# Designing a minibinder for an Allomuricauda universal stress protein

The surface this binder covers is a largely hydrophobic strand near the target's C-terminus, flanked by helices and loops bearing both greasy and charged side chains. The target is a universal stress protein from Allomuricauda, and the binder has 90 residues. All structures are modelled, and each effect comes from a predicted rating of the interface rather than a measurement.

Target: MKKICIALDYNPSAEKVAETGYDYAKALGAQTTLVHVITDATYYDIDYSPIMGYTSAFAKNNLEVVDELVHGAENFLSASAQHLGSGDIKTEVLKGETADAILDYCVKNKIELLVMGTHSHGVLENVLMGNTAVTVVRHAKIPILIVPTKNIK

Starting binder: EIFEIKSPDGELIATLLSDGKFPPFVVIPMREDDKFKVIVYFPDKNGDIVIITSPLLDEDDEEDEEILEFILEVAEEGVEAYEEELEKNQ

Predicted starting complex, target first:
């Protein structure tokens, strides 16, 4: 059975990326895994919160914040899988640099097709594709289905 | 329409859904040592599949990265033009 990985981000395009990838997975009779990457820099940035500021108990607060980010990512992926309407869709929260984490996951889990969007950013029209997508294409060893997200607001 | 991409051995690599809600934009990397090329499949505004093959690119060369970005941008613009045509016909 073929294995397909769909990489989702916290942005308005996630629905288009998930639906596109899952339509292909169904056509191929493939097992589908949804992934989201939490970057290492995220929990270092949370040492400073605009609401809470710095605290002297950084070690415990950092661990608690990382757990909340993982939980949030798990809820996001679960909601996305539920939106697609299948109990057979797997979810995985990844950690690290976004492109590296996705590529490593694909190799380790023998993924045969990666689905991902371009970044939807406030970058002006006709601007270059997002850095993550370019980096993935430069280093990928498998086909990539790219979902255009430039015009999604 | 469904288009099948097969390896030289005839093994099915991917299936393209060219006339559905989500038109195909597929990149197939081919690696040779520390260099690579890509084959990019995407529809034009009429839904006909266009194929672009890059030159052999170096992973660490900034000019080659710009070539890759340009190819991917052309493909994305093609897919978006096709999506716009589908919306006009609804």

Each mutant is made from and compared with the reference, the best design so far. Residues belong to the binder unless marked as the target's.

## The binder's helix and adjoining strand

Problem: Helix residue E73 rests on target L128. What happens to binding in the E73S mutant?

Solution: It likely stays put. Serine hydrogen-bonds to the backbone of target L128, perhaps offsetting the lost packing. The starting design remains the reference.

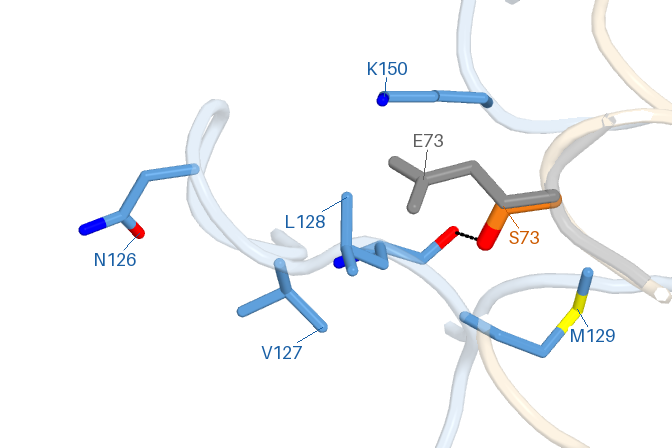
E73S near target L128 and M129, with the old side chain gray, the new one orange and target residues blue. The close-ups each come from a single predicted structure, whose polar contacts are dashed; the text counts only contacts that most of the models share.

Problem: Strand residue V38 grazes target V137. In the helix, L68 contacts target V137 and R138, and L72 contacts target M129 and V137. What follows from introducing V38L/L68I/L72A?

Solution: Predicted binding decreases sharply. L38 reaches target V137 and I68 keeps its partners, but A72 retains only target M129. Alanine may underfill this hydrophobic patch, though the mutations are not separated.

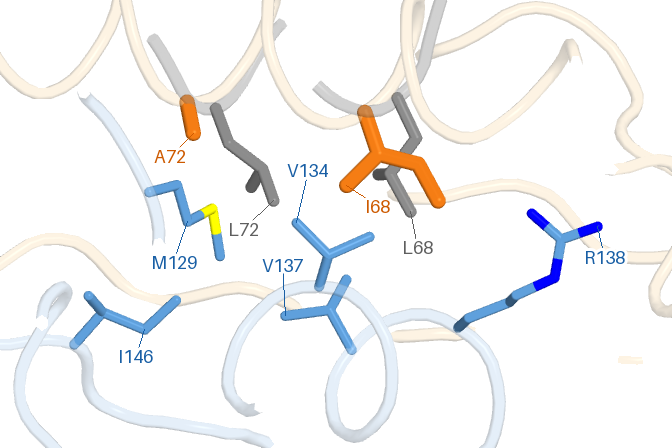
L68I and L72A near target M129, V137 and R138.

Problem: Helix residue E80 only brushes target P148, K150 and N151. Would you expect E80L to destabilise the complex?

Solution: No, predicted stability stays about the same. Leucine settles against target P148, but neither that contact nor the lost charge seems to matter much.

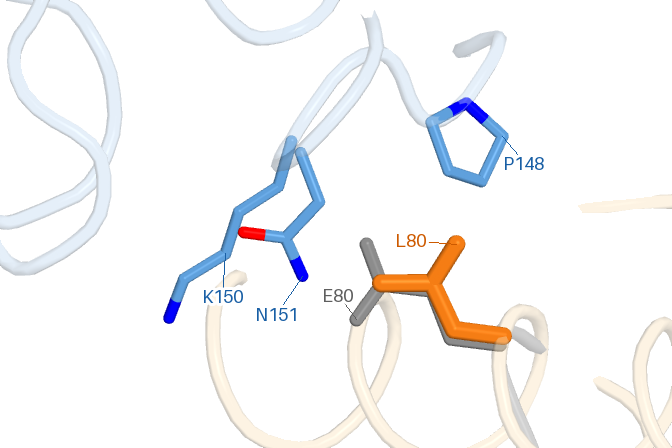
E80L beside target P148, K150 and N151.

Problem: Strand residue F36 lies against target R138. Is the F36Y mutant a stronger or weaker binder than the reference?

Solution: Neither, it is predicted to be about on par. Tyrosine keeps the contact, and its hydroxyl apparently adds little.

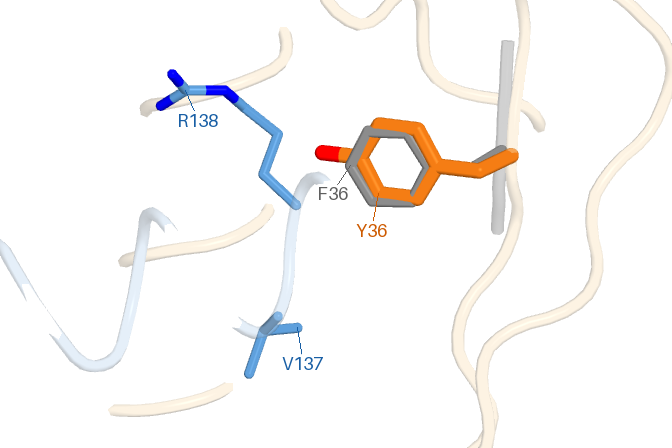
F36Y beside target V137 and R138.

## The paired strand and the patch around target R138

Problem: Strand residue V27 contacts target V137 and I146 and pairs its backbone with target I144. Loop residue D61 skims target R138, and helix residue V79 meets target P148. What does V27A/D61G/V79A do to the strength of the complex?

Solution: It is predicted to weaken it greatly. The model finds no reliable placement for the binder, so new contacts cannot be read. Trimming both valines plausibly removes hydrophobic support, but the glycine could also contribute.

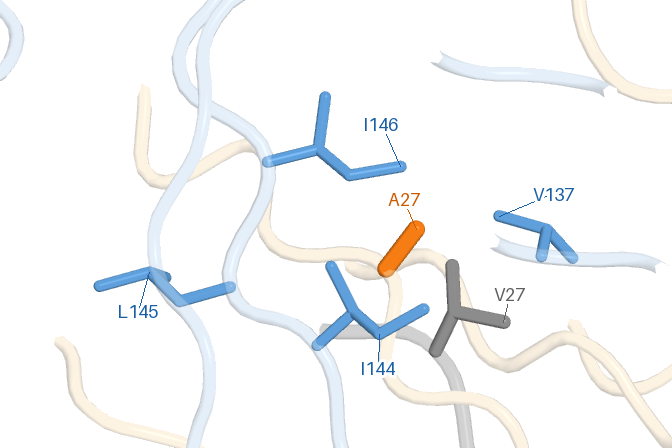
V27A, laid onto the reference's pose, near target V137, I144 and I146.

Problem: L68 sits on target V137 and R138. Does L68M raise binding?

Solution: It doesn't; predicted binding is flat. Methionine keeps both partners and adds target V134, suggesting room for another flexible hydrophobic side chain.

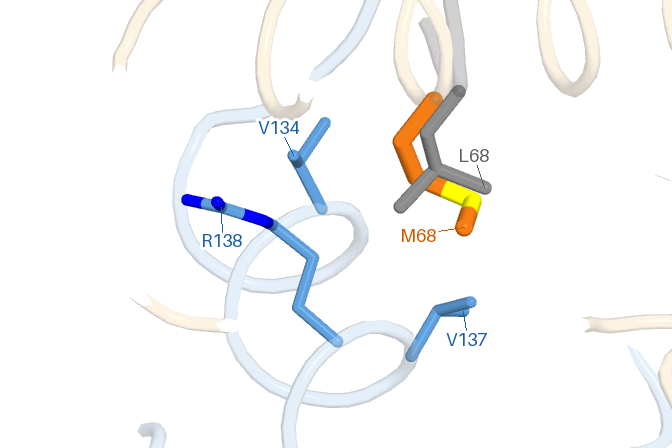
L68M among target V134, V137 and R138.

Problem: Strand residue R31 hydrogen-bonds to the backbone of target R138, H139 and A140. Helix residue E69 touches target L128 and V134, and E73 touches target L128. What happens to binding with R31K/E69K/E73K?

Solution: It likely goes down. K31 and K73 make no lasting contact, and K69 keeps only target V134. Lysine lacks arginine's broad array of hydrogen-bond donors, a possible cause alongside the helix's charge reversals. The reference is still the starting design.

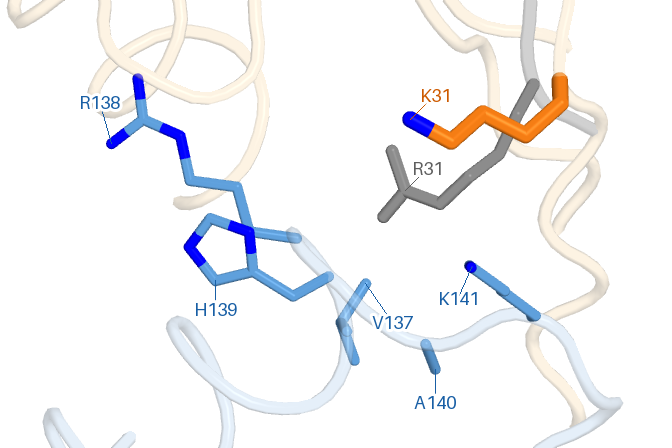
R31K beside target R138, H139 and A140.

## The rim around target Y24 and the helix face

Problem: Strand residue L17 grazes target D23 and Y24, loop residue F22 covers target E19, T20 and D23, and E73 rests on target L128. What follows from introducing L17K/F22Y/E73S?

Solution: Predicted binding increases, and this mutant becomes the reference. Y22 keeps phenylalanine's partners and gains a backbone hydrogen bond with target Y24. K17 only skims target D23, while S73 touches target L128. Since E73S alone was neutral, the gain probably involves L17K or F22Y, whose more polar side chains may suit this acidic rim.

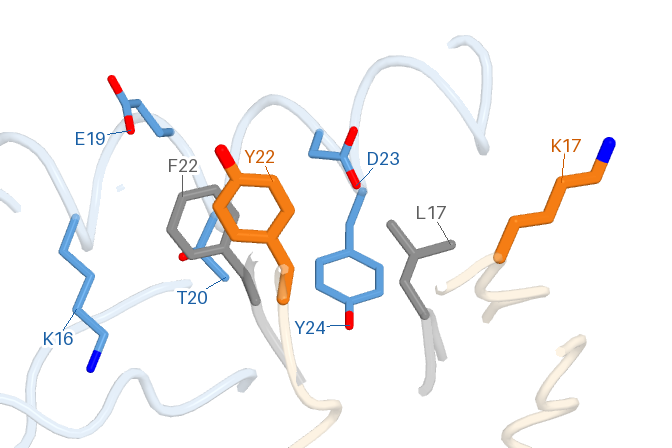
F22Y and L17K near target E19, T20, D23 and Y24.

Problem: Strand residue I13 brushes target P143, loop residue D58 brushes target R138, and L72 contacts target M129 and V137. Would you expect I13N/D58N/L72Y to destabilise the complex?

Solution: Yes, it is likely much less stable. Neither asparagine holds a contact. Y72 keeps leucine's partners, but L68 loses target V137. The ring may crowd this patch, though it cannot be blamed alone.

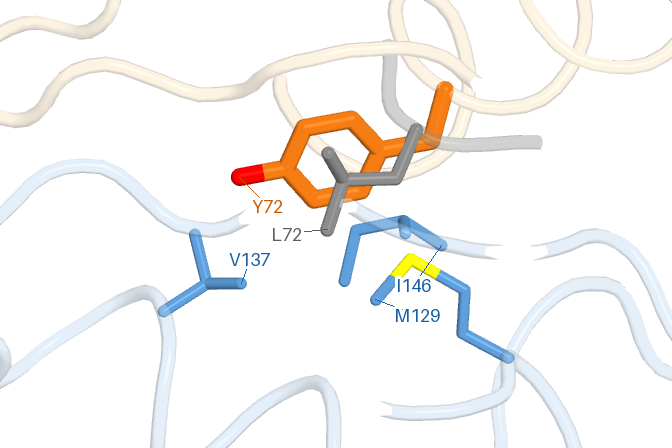
L72Y near target M129, V137 and I146.

Problem: Y22 covers target E19, T20 and D23 and has a backbone hydrogen bond with target Y24. Is the Y22E mutant stronger or weaker than the reference?

Solution: Far weaker, by prediction. Glutamate finds no stable contact. It lacks the ring's broad surface and is probably repelled by target E19 and D23.

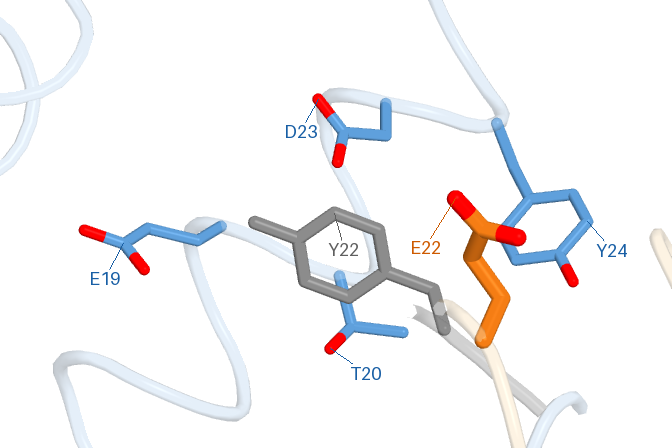
Y22E near target E19, T20, D23 and Y24.

Problem: Starting from that same tyrosine and its contacts, what does Y22I do to the strength of the complex?

Solution: It is predicted to weaken it. Isoleucine gives up those contacts and meets target K16 instead. Hydrophobicity alone seems insufficient, as this position appears to prefer an aromatic ring.

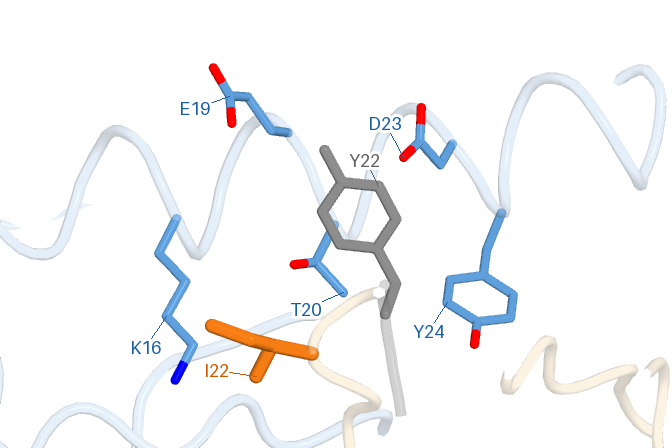
Y22I near target K16, E19, T20 and D23.

Problem: Strand residue T15 barely reaches target L28. Does T15I raise binding?

Solution: It does in the prediction, and the mutation is carried into a new reference. Isoleucine nestles against target Y24 and L28, probably burying more hydrophobic surface while still suiting a strand. The rim also rearranges: K17 gains a salt bridge to target D23 and a backbone hydrogen bond with target Y24, while Y22 leaves target E19 and T20.

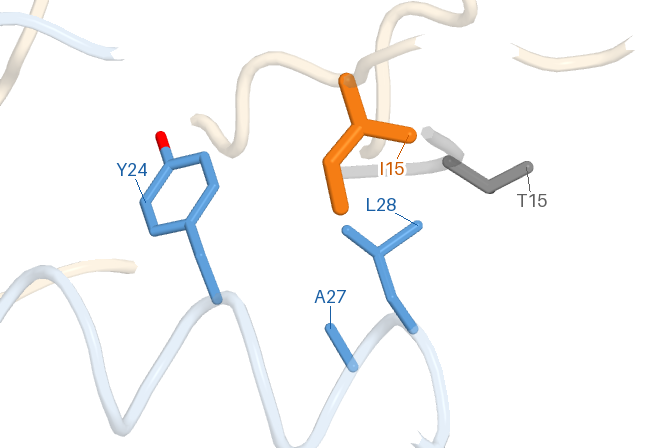
T15I near target Y24, A27 and L28, with the old binder laid onto the new pose.

## Along the target's C-terminal strand and tail

Problem: Strand residue V26 lightly touches target I144 and L145. What happens to binding in the V26G mutant?

Solution: It likely goes down. Glycine still grazes the same residues, so direct contacts explain little. Its flexibility may loosen the strand that pairs with the target, and nearby I28 does lose target P143.

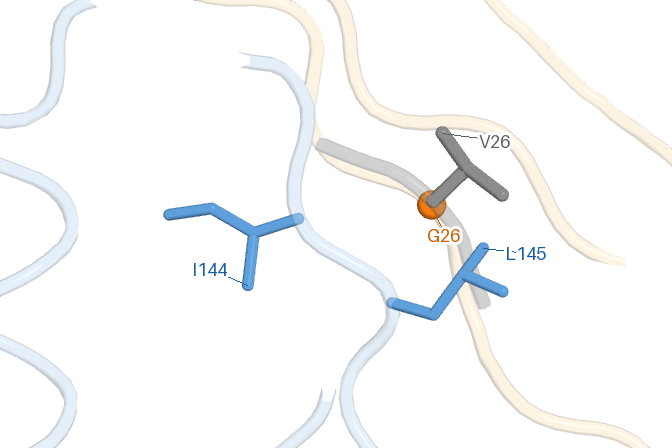
V26G beside target I144 and L145.

Problem: E80 still only brushes target P148, K150 and N151. What follows from introducing E80D?

Solution: Predicted binding decreases sharply. Aspartate makes no persistent contact, but that hardly explains so large a drop. Since leucine was tolerated in the starting design, aspartate's short reach or poorer fit to a helix may matter more than charge.

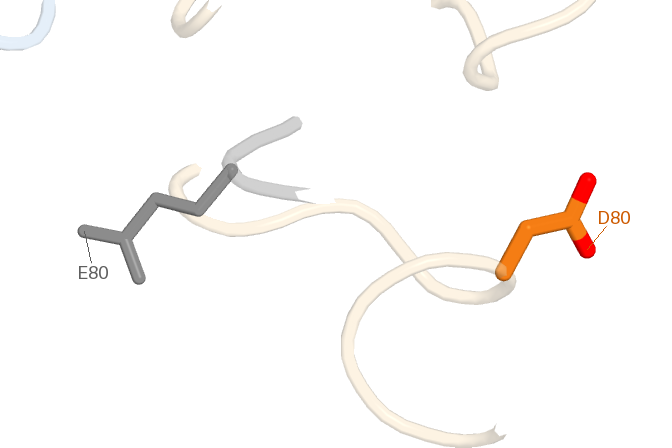
E80D with the old binder laid onto the new pose and no target residue close enough to draw.

Problem: Loop residues D58 and D60 skim target R138. Helix residue E76 hydrogen-bonds to target T118 and lies against target M129, P148 and K150. Would you expect D58R/D60E/E76I to destabilise the complex?

Solution: Yes, it is likely destabilised. R58 has no lasting contact, while E60 forms a salt bridge with target R138. I76 touches target T118, L128 and M129 but loses the hydrogen bond and target P148 and K150. Those losses may outweigh the bridge, although no mutation is isolated.

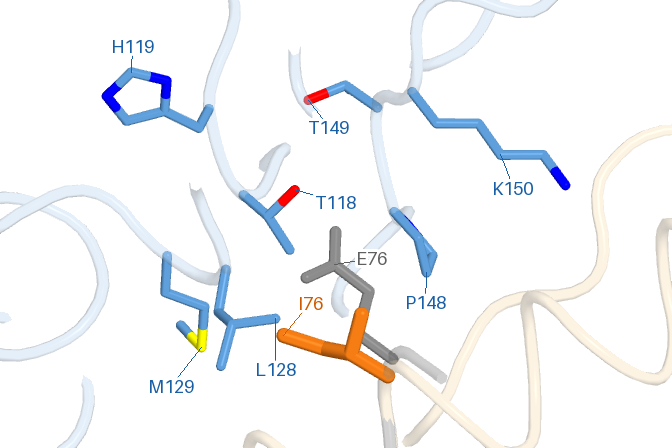
E76I near target T118, L128, M129, P148 and K150.

Problem: Loop residue P24 contacts target T20, Y24, L145 and V147, L68 sits on target V137 and R138, and helix residue E83 forms a salt bridge with target K16. Is P24V/L68I/E83P stronger or weaker than the reference?

Solution: Weaker, by prediction. V24 loses target T20, I68 adds target V134, and P83 loses the bridge. Proline may also disrupt the helix, but the individual effects remain unknown.

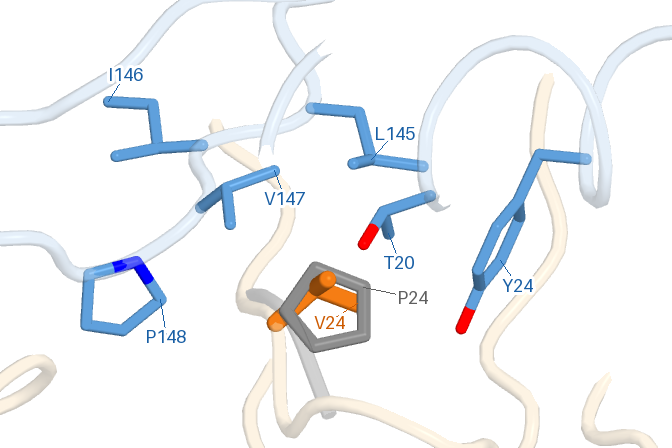
P24V near target T20, Y24, L145 and V147.

## What this target wants from a binder

The best design carries T15I/L17K/F22Y/E73S. It has a confidently modelled interface and is predicted to bind far better than the starting design.

Final binder: EIFEIKSPDGELIAILKSDGKYPPFVVIPMREDDKFKVIVYFPDKNGDIVIITSPLLDEDDEEDEEILEFILSVAEEGVEAYEEELEKNQ

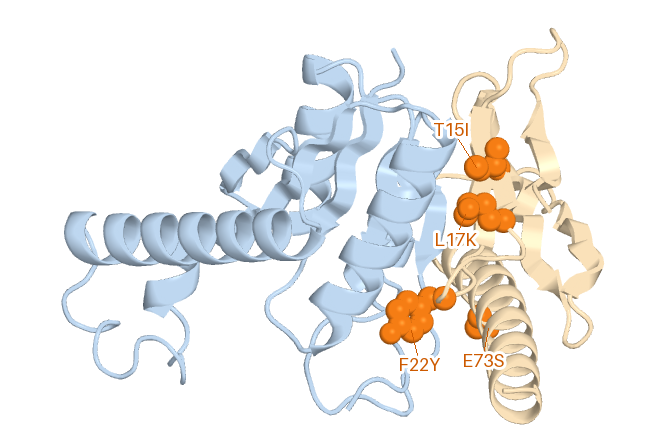
The final complex, with the target pale blue, the binder pale orange and side chains that differ from the start as orange spheres.

The predictions favor a strand whose F25 and V27 pair with target I146 and I144, backed by medium-sized hydrophobic side chains at 68, 72 and 79 against target V137, M129 and P148. At the rim, they favor isoleucine at 15 against target Y24 and L28, and an aromatic ring at 22.

Polar contacts surround this core: R31 to the backbone of target R138 through A140, E65 to target R138, E76 to target T118, E83 to target K16, and K17 to target D23. These look worth keeping, though none is tested alone.

Positions 36, 68 and 73 tolerate tyrosine, methionine and serine respectively. The predictions disfavor glutamate or isoleucine at 22, glycine at 26 and aspartate at 80. Combined mutants also suggest avoiding smaller side chains at 27 and 79, or a much smaller or larger one at 72.